The target was cathepsin S, a lysosomal cysteine protease, from Saimiri boliviensis boliviensis. Its site comprised a hydrophobic patch on a helix and neighbouring loops bearing aromatic side chains, accessible backbone groups and an arginine.

Target sequence: LPDSVDWREKGCVTEVKYQGSCGACWAFSAVGALEAQLKLKTGKLVSLSAQNLVDCSEKYGNKGCNGGFMTEAFQYIIDNKGIDSEASYPYKATDQKCQYDSKYRAATCSKYTELPYGREDVLKEAVANKGPVCVGVDASHPSFFLYRSGVYYDPACTQKVNHGVLVIGYGDLNGKEYWLVKNSWGSNFGEQGYIRMARNKGNHCGIASYPSYPEI

Starting minibinder, 94 residues: MSEQFNKWFQGKIDEHQEKGLLSEELVEKLTDFNTLMYERLDKLDSLENVEELKEEVEEMYEEIEEDFDEDHEELAEIIRGVIEALEKRAEEMQ

The predicted pose of the binder on its target:
Amino acid sequence: LPDSVDWREKGCVTEVKYQGSCGACWAFSAVGALEAQLKLKTGKLVSLSAQNLVDCSEKYGNKGCNGGFMTEAFQYIIDNKGIDSEASYPYKATDQKCQYDSKYRAATCSKYTELPYGREDVLKEAVANKGPVCVGVDASHPSFFLYRSGVYYDPACTQKVNHGVLVIGYGDLNGKEYWLVKNSWGSNFGEQGYIRMARNKGNHCGIASYPSYPEI
Amino acid sequence: MSEQFNKWFQGKIDEHQEKGLLSEELVEKLTDFNTLMYERLDKLDSLENVEELKEEVEEMYEEIEEDFDEDHEELAEIIRGVIEALEKRAEEMQ
Repeated sequence: LPDSVDWREKGCVTEVKYQGSCGACWAFSAVGALEAQLKLKTGKLVSLSAQNLVDCSEKYGNKGCNGGFMTEAFQYIIDNKGIDSEASYPYKATDQKCQYDSKYRAATCSKYTELPYGREDVLKEAVANKGPVCVGVDASHPSFFLYRSGVYYDPACTQKVNHGVLVIGYGDLNGKEYWLVKNSWGSNFGEQGYIRMARNKGNHCGIASYPSYPEI
Repeated sequence: MSEQFNKWFQGKIDEHQEKGLLSEELVEKLTDFNTLMYERLDKLDSLENVEELKEEVEEMYEEIEEDFDEDHEELAEIIRGVIEALEKRAEEMQ
């Protein structure tokens, strides 16, 4: 496996999004992973609609702005046979009635894969060989909210996840291994909207607790 | 990220309120702290801004801490954690 990966270098990652007051992290995580697969399959980088997921996946157990799961979002896309583009179904940071329109379908999903709990070695292989991977992390610490730069490590972090994000790569900064993580809190968070989180430090913040990725 | 912090900390206030652990005065003080974080967390562009927020949070915490007991340790840890993280941010900017 490569010593480092950054899927932005392959043009597979859209701009950092801003979820606002809506707890739609799971939706941004899911669309981010699928956006990369769309680029790999078609050569086109297109932002996909997190709002489509917020509004339309309730029957899969998701609760819109009150939370959800990336895997349930993928199952919705599979069954619905599509997801609209962000441009056609823009994010409004609120719960709405479902407004999916197949005329504006920008991507499909045929299946998704879940990785074994806590296996950062398996996560590394998937990130290197498959693309960006959806993960949950324990983000419920002042240190996470106030993260500015470098490799994030907080001994108070647990493996109990509460925030959906996207692993788009991995590497090493002066001997500190990290996961390169795209957040959905805008570009003013961390490193232009990204956080490098400690890698191979005992499933730090639960980053390898519940990984998943989609395929078109 | 100020909206995410605000919602998170409000959840902590609500949990403690639901258990009957907060006086009306203490809810007001914790809400004032949360409002300050909401207004300032996305505006930490300079060492001066970071140090000003840290100082204001420290002053609020001194007042809040007077009303805390063993039932409020989680809230105390969060606010102390904010102070520590702002201190670390200030060190990184020097």

Nothing was tested at the bench: all structures and outcomes were computed. Binder helix 1 lay against target residues Y18, G20, S21, P142, F145 and W185, helix 2 reached L146, and helix 4 ran past P142, L146 and R148. Below, edited residues belong to the binder and their contact partners to the target.

Round 1 introduced W8M/A85Q/R89W. W8 had rested against S140, H141, P142 and F145, and A85 against L146, while R89 had hydrogen-bonded to the L146 backbone and touched R148. The variant came out far behind the starting design in the prediction. Q85 and W89 gained contacts, but M8 retained only F145, suggesting that methionine could not replace the broad tryptophan ring.

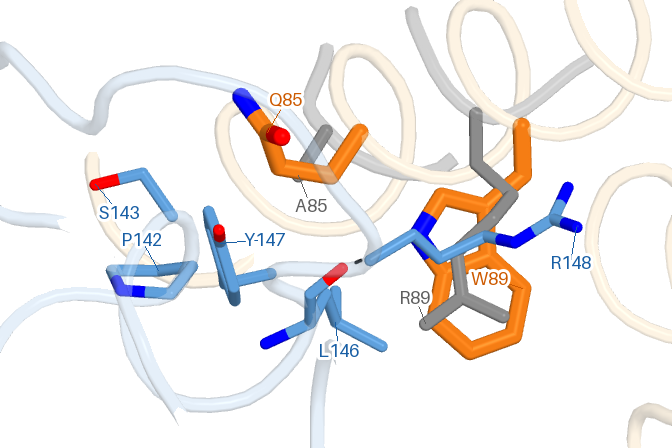
R89W and A85Q are shown near target L146 and R148, with old side chains gray, new ones orange and target residues blue. These views use one predicted model apiece and draw its polar contacts as dashes; the description keeps to bonds found in a majority of the models.

Round 2 combined M1K/Q4N/W8T/R89E. Besides changing W8 and R89 again, it replaced M1, which lay on W185 and F189, and Q4, which touched W185 and hydrogen-bonded to the G20 backbone. The set was predicted to destabilize the complex greatly. No reliable pose emerged, so lost nonpolar packing along helix 1 was only a plausible explanation.

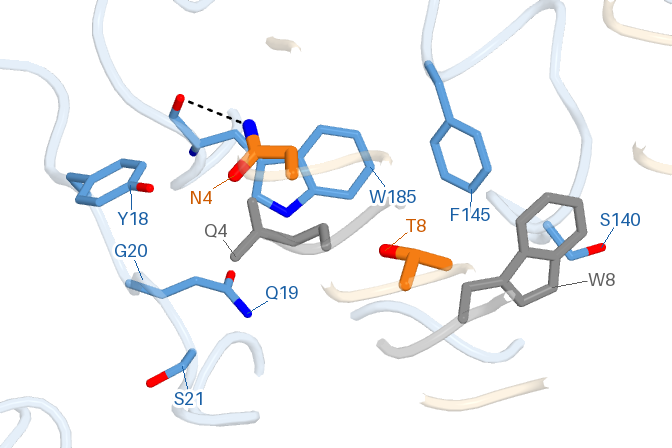
Q4N and W8T are shown with target G20, F145 and W185.

Round 3 made E92D, shortening a helix 4 glutamate that grazed R148 and S149. The prediction was essentially unchanged, and the starting sequence remained the working design. D92 found no lasting partner, so the edit probably exchanged one marginal acid for another.

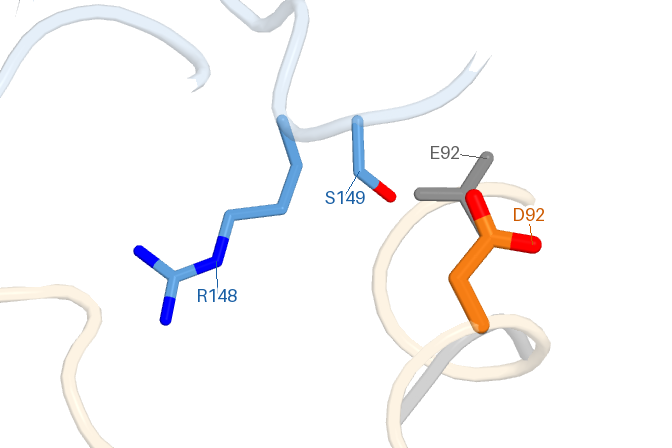
E92D is shown beside target R148 and S149.

Round 4 applied M1P to the terminal residue lying on W185 and F189. This edit was predicted to stabilize the complex and entered the working design. P1 kept both partners, so the contacts alone did not explain the gain; a rigid ring may have settled against these aromatics more readily than flexible methionine.

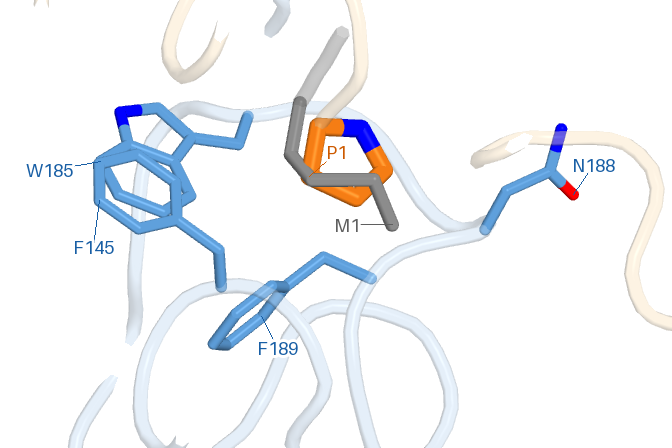
M1P is shown with target W185 and F189.

Round 5 brought A85G/R89Y/E92D to helix 4. A85 had touched L146, R89 had met the L146 backbone and R148, and E92 had skimmed R148 and S149. The variant came out ahead in the prediction, and all three edits were kept. G85 scarcely reached L146, but Y89 lay against L146 and R148, and D92 touched R148 and hydrogen-bonded to it through its own backbone. Replacing a positive charge beside R148 with an aromatic ring probably helped, although this round could not separate the edits.

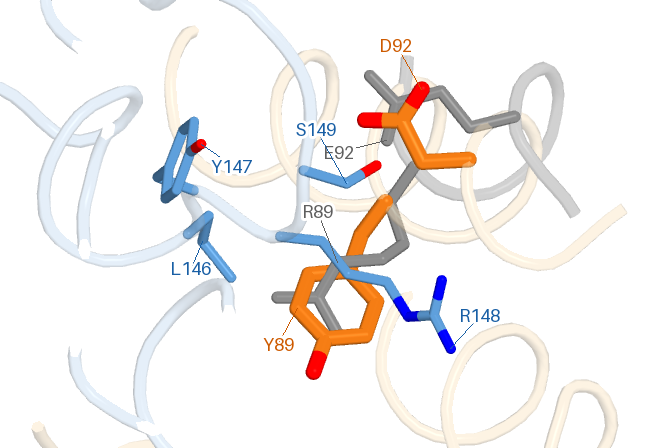
R89Y and E92D are shown with target L146, R148 and S149.

Round 6 tested P1G/Q4K/W8T/G85V. P1 had covered W185 and F189; Q4 had engaged G20, F145 and W185; W8 had spanned S140 to P142 and F145; and G85 had brushed L146. Severe destabilization was predicted. The binder could not be placed with confidence, perhaps because three of its N-terminal contact residues changed together.

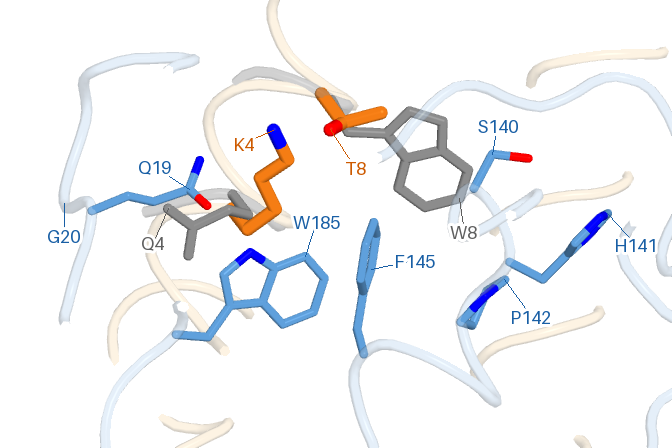
Q4K and W8T are shown near target G20, P142, F145 and W185.

Round 7 made H16F at a helix 1 position with no persistent target contact. It finished about level with the working design in the prediction and was not kept. F16 also lacked a partner, so the added hydrophobic surface apparently went unused by the target.

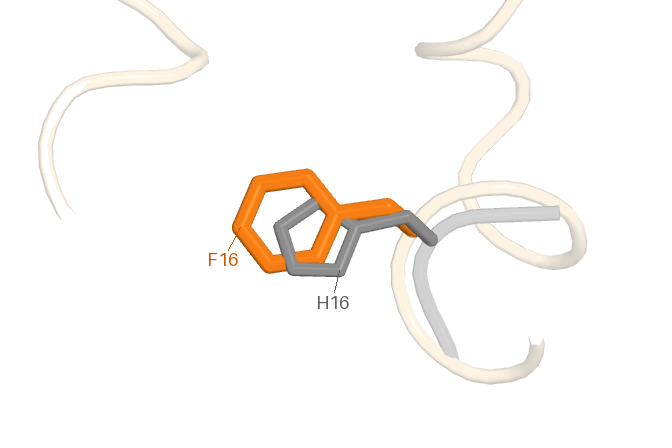
H16F is shown with no target residue close enough to draw.

Round 8 combined N49A/I64M/H72T, in helix 3 and a loop, where none of the old residues steadily touched the target. Predicted stability hardly moved, and the edits were dropped. The new residues also stayed off the interface, and a hydrogen bond regained between binder E3 and target Y18 brought no evident benefit.

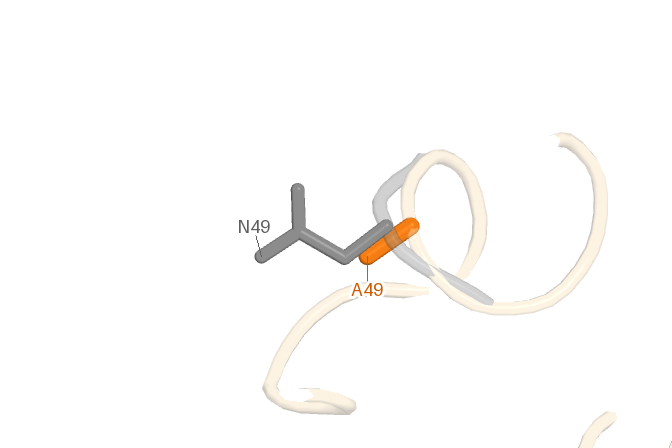
N49A is shown without nearby target residues.

Round 9 introduced Q4I/L41V/G85W/Y89D. Q4 had bonded to the G20 backbone and touched F145 and W185, L41 and more faintly G85 had met L146, and Y89 had bridged L146 and R148. The variant fell far behind in the prediction. Although D89 formed a salt bridge with R148 and W85 reached S143, L146 and R148, the pose shifted and binder P1 left W185 and F189. I4 lacked the hydrogen bond to G20; that loss, or the bulk of W85, may have displaced the binder.

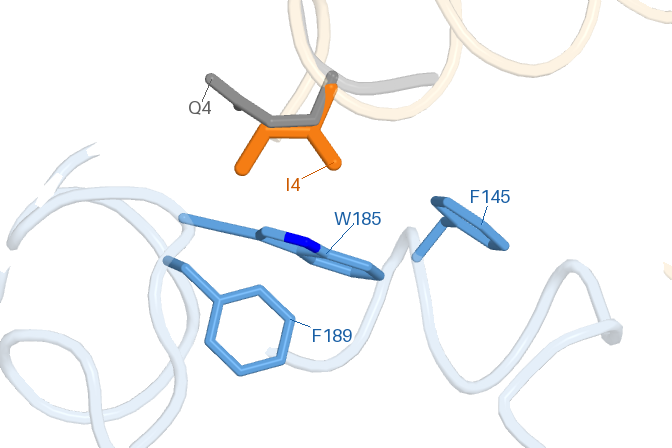
Q4I is shown near target F145, W185 and F189, with the old binder laid onto the new pose.

Round 10 examined H72T alone, at a loop position lacking a steady target partner. The predicted effect was negligible, and the working design stood. Binder E3 and D92 gained polar contacts, including a salt bridge from D92 to target R148, but T72 remained off the interface, which probably explained the tie.

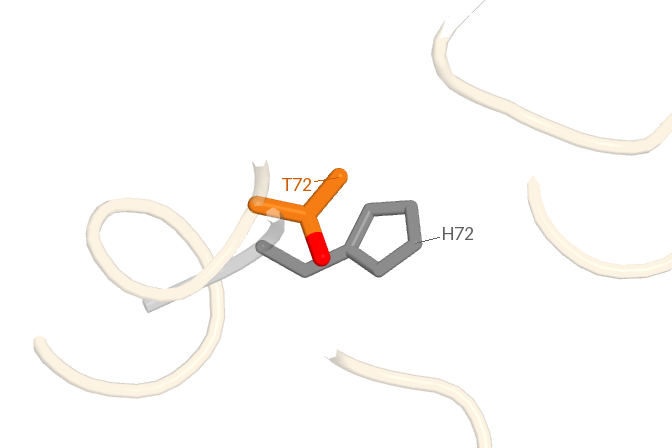
H72T is shown with no target residue in range.

Round 11 tested L41M/N49A/Y61F/E84K. Of the old residues, only L41 had consistently touched the target, at L146. The set was predicted to stabilize the complex slightly and was carried forward whole. M41 reached F145 as well as L146, so its longer, flexible chain may have fitted the hydrophobic patch better, though the other edits could have contributed.

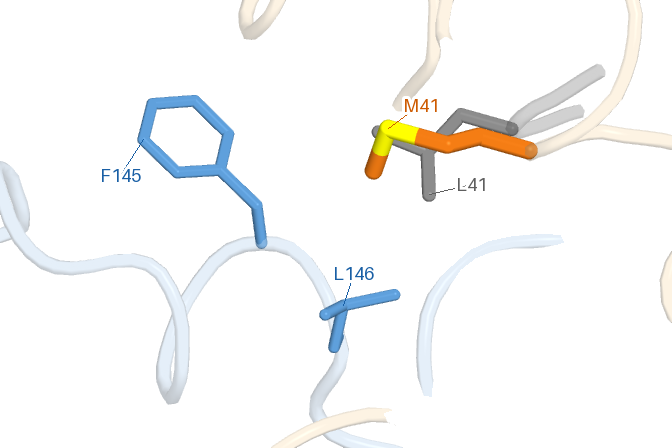
L41M is shown with target F145 and L146.

Round 12 made Q4N/G81E/Y89R/M93N. Q4 had engaged G20, F145 and W185, G81 had grazed P142, Y89 had covered L146 and R148, and M93 had leaned on R148. The prediction put this variant far behind. N4 preserved the glutamine's contacts and N93 hydrogen-bonded to R148, but E81 sat near D154 and R89 near R148. Repulsion within these like-charged pairs was a likely cause.

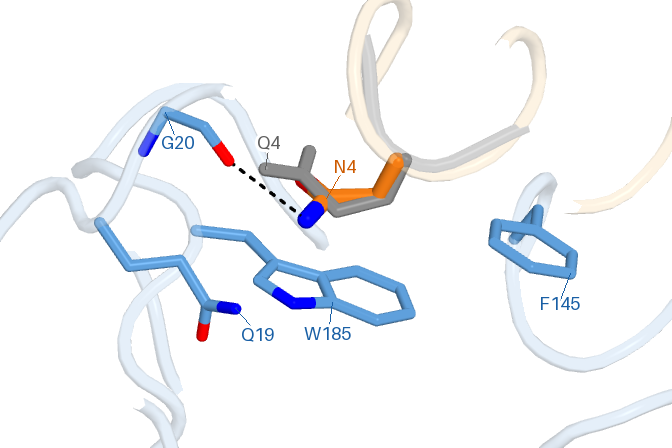
Q4N is shown with target G20, F145 and W185.

Round 13 combined I64L/H72T/Y89R, where only Y89 had held target partners, L146 and R148. The edits were predicted to destabilize the complex. R89 hydrogen-bonded to the L146 backbone but returned a positive charge beside R148, while binder D92 lost its hydrogen bond to R148 and M93 its packing there. Since earlier changes at positions 64 and 72 had been neutral, Y89R was probably responsible.

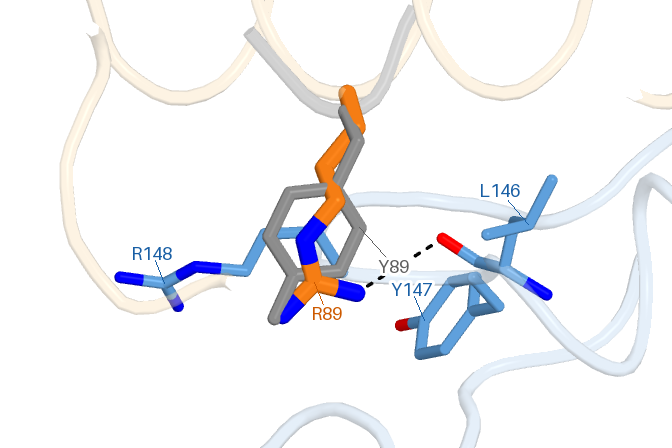
Y89R is shown beside target L146, Y147 and R148.

Round 14 introduced W8T/L86I/D92H. W8 had rested on S140, P142 and F145, L86 on L146, and D92 on R148. A large loss of stability was predicted. I86 kept L146 and H92 added hydrogen bonds to S149, but T8 only skimmed F145, pointing to the missing tryptophan as the likeliest cause.

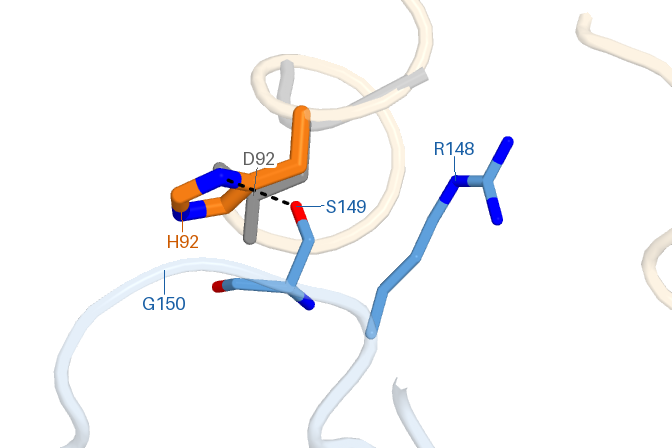
D92H is shown with target R148, S149 and G150.

The best design was that of round 11, carrying M1P/L41M/N49A/Y61F/E84K/A85G/R89Y/E92D. It came out far ahead of the start in the prediction, with a confidently modelled interface.

Final sequence: PSEQFNKWFQGKIDEHQEKGLLSEELVEKLTDFNTLMYERMDKLDSLEAVEELKEEVEEMFEEIEEDFDEDHEELAEIIRGVIKGLEKYAEDMQ

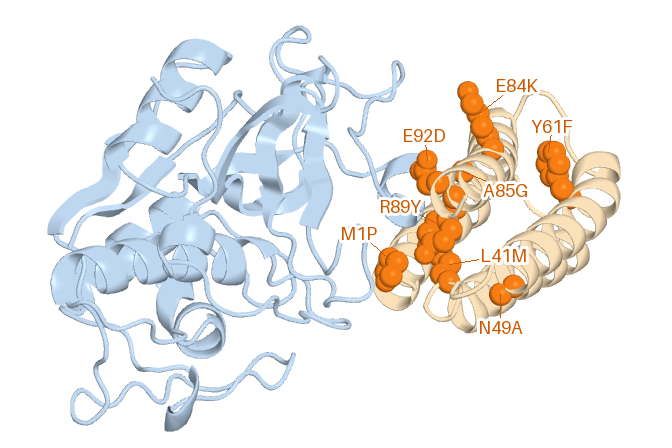
The final complex is shown with the target pale blue, the binder pale orange and side chains differing from the start as orange spheres.

Overall, the predictions favored a binder that covered the target's nonpolar surface: proline at position 1 against W185 and F189, tryptophan at 8 across P142 and F145, valine at 82 on P142, leucine at 86 on L146 and, more tentatively, methionine at 41 against F145 and L146. Polar binder residues E3, Q4 and K7 supplied hydrogen bonds to the target loop from Y18 to S21. Around target R148, the favored combination was tyrosine at 89, aspartate at 92 and methionine at 93. Every variant replacing binder Q4 or W8, or enlarging position 85, fell far behind, although none of these changes was tested alone. The predictions argued for avoiding them, and for keeping like charges away from target R148 and probably D154.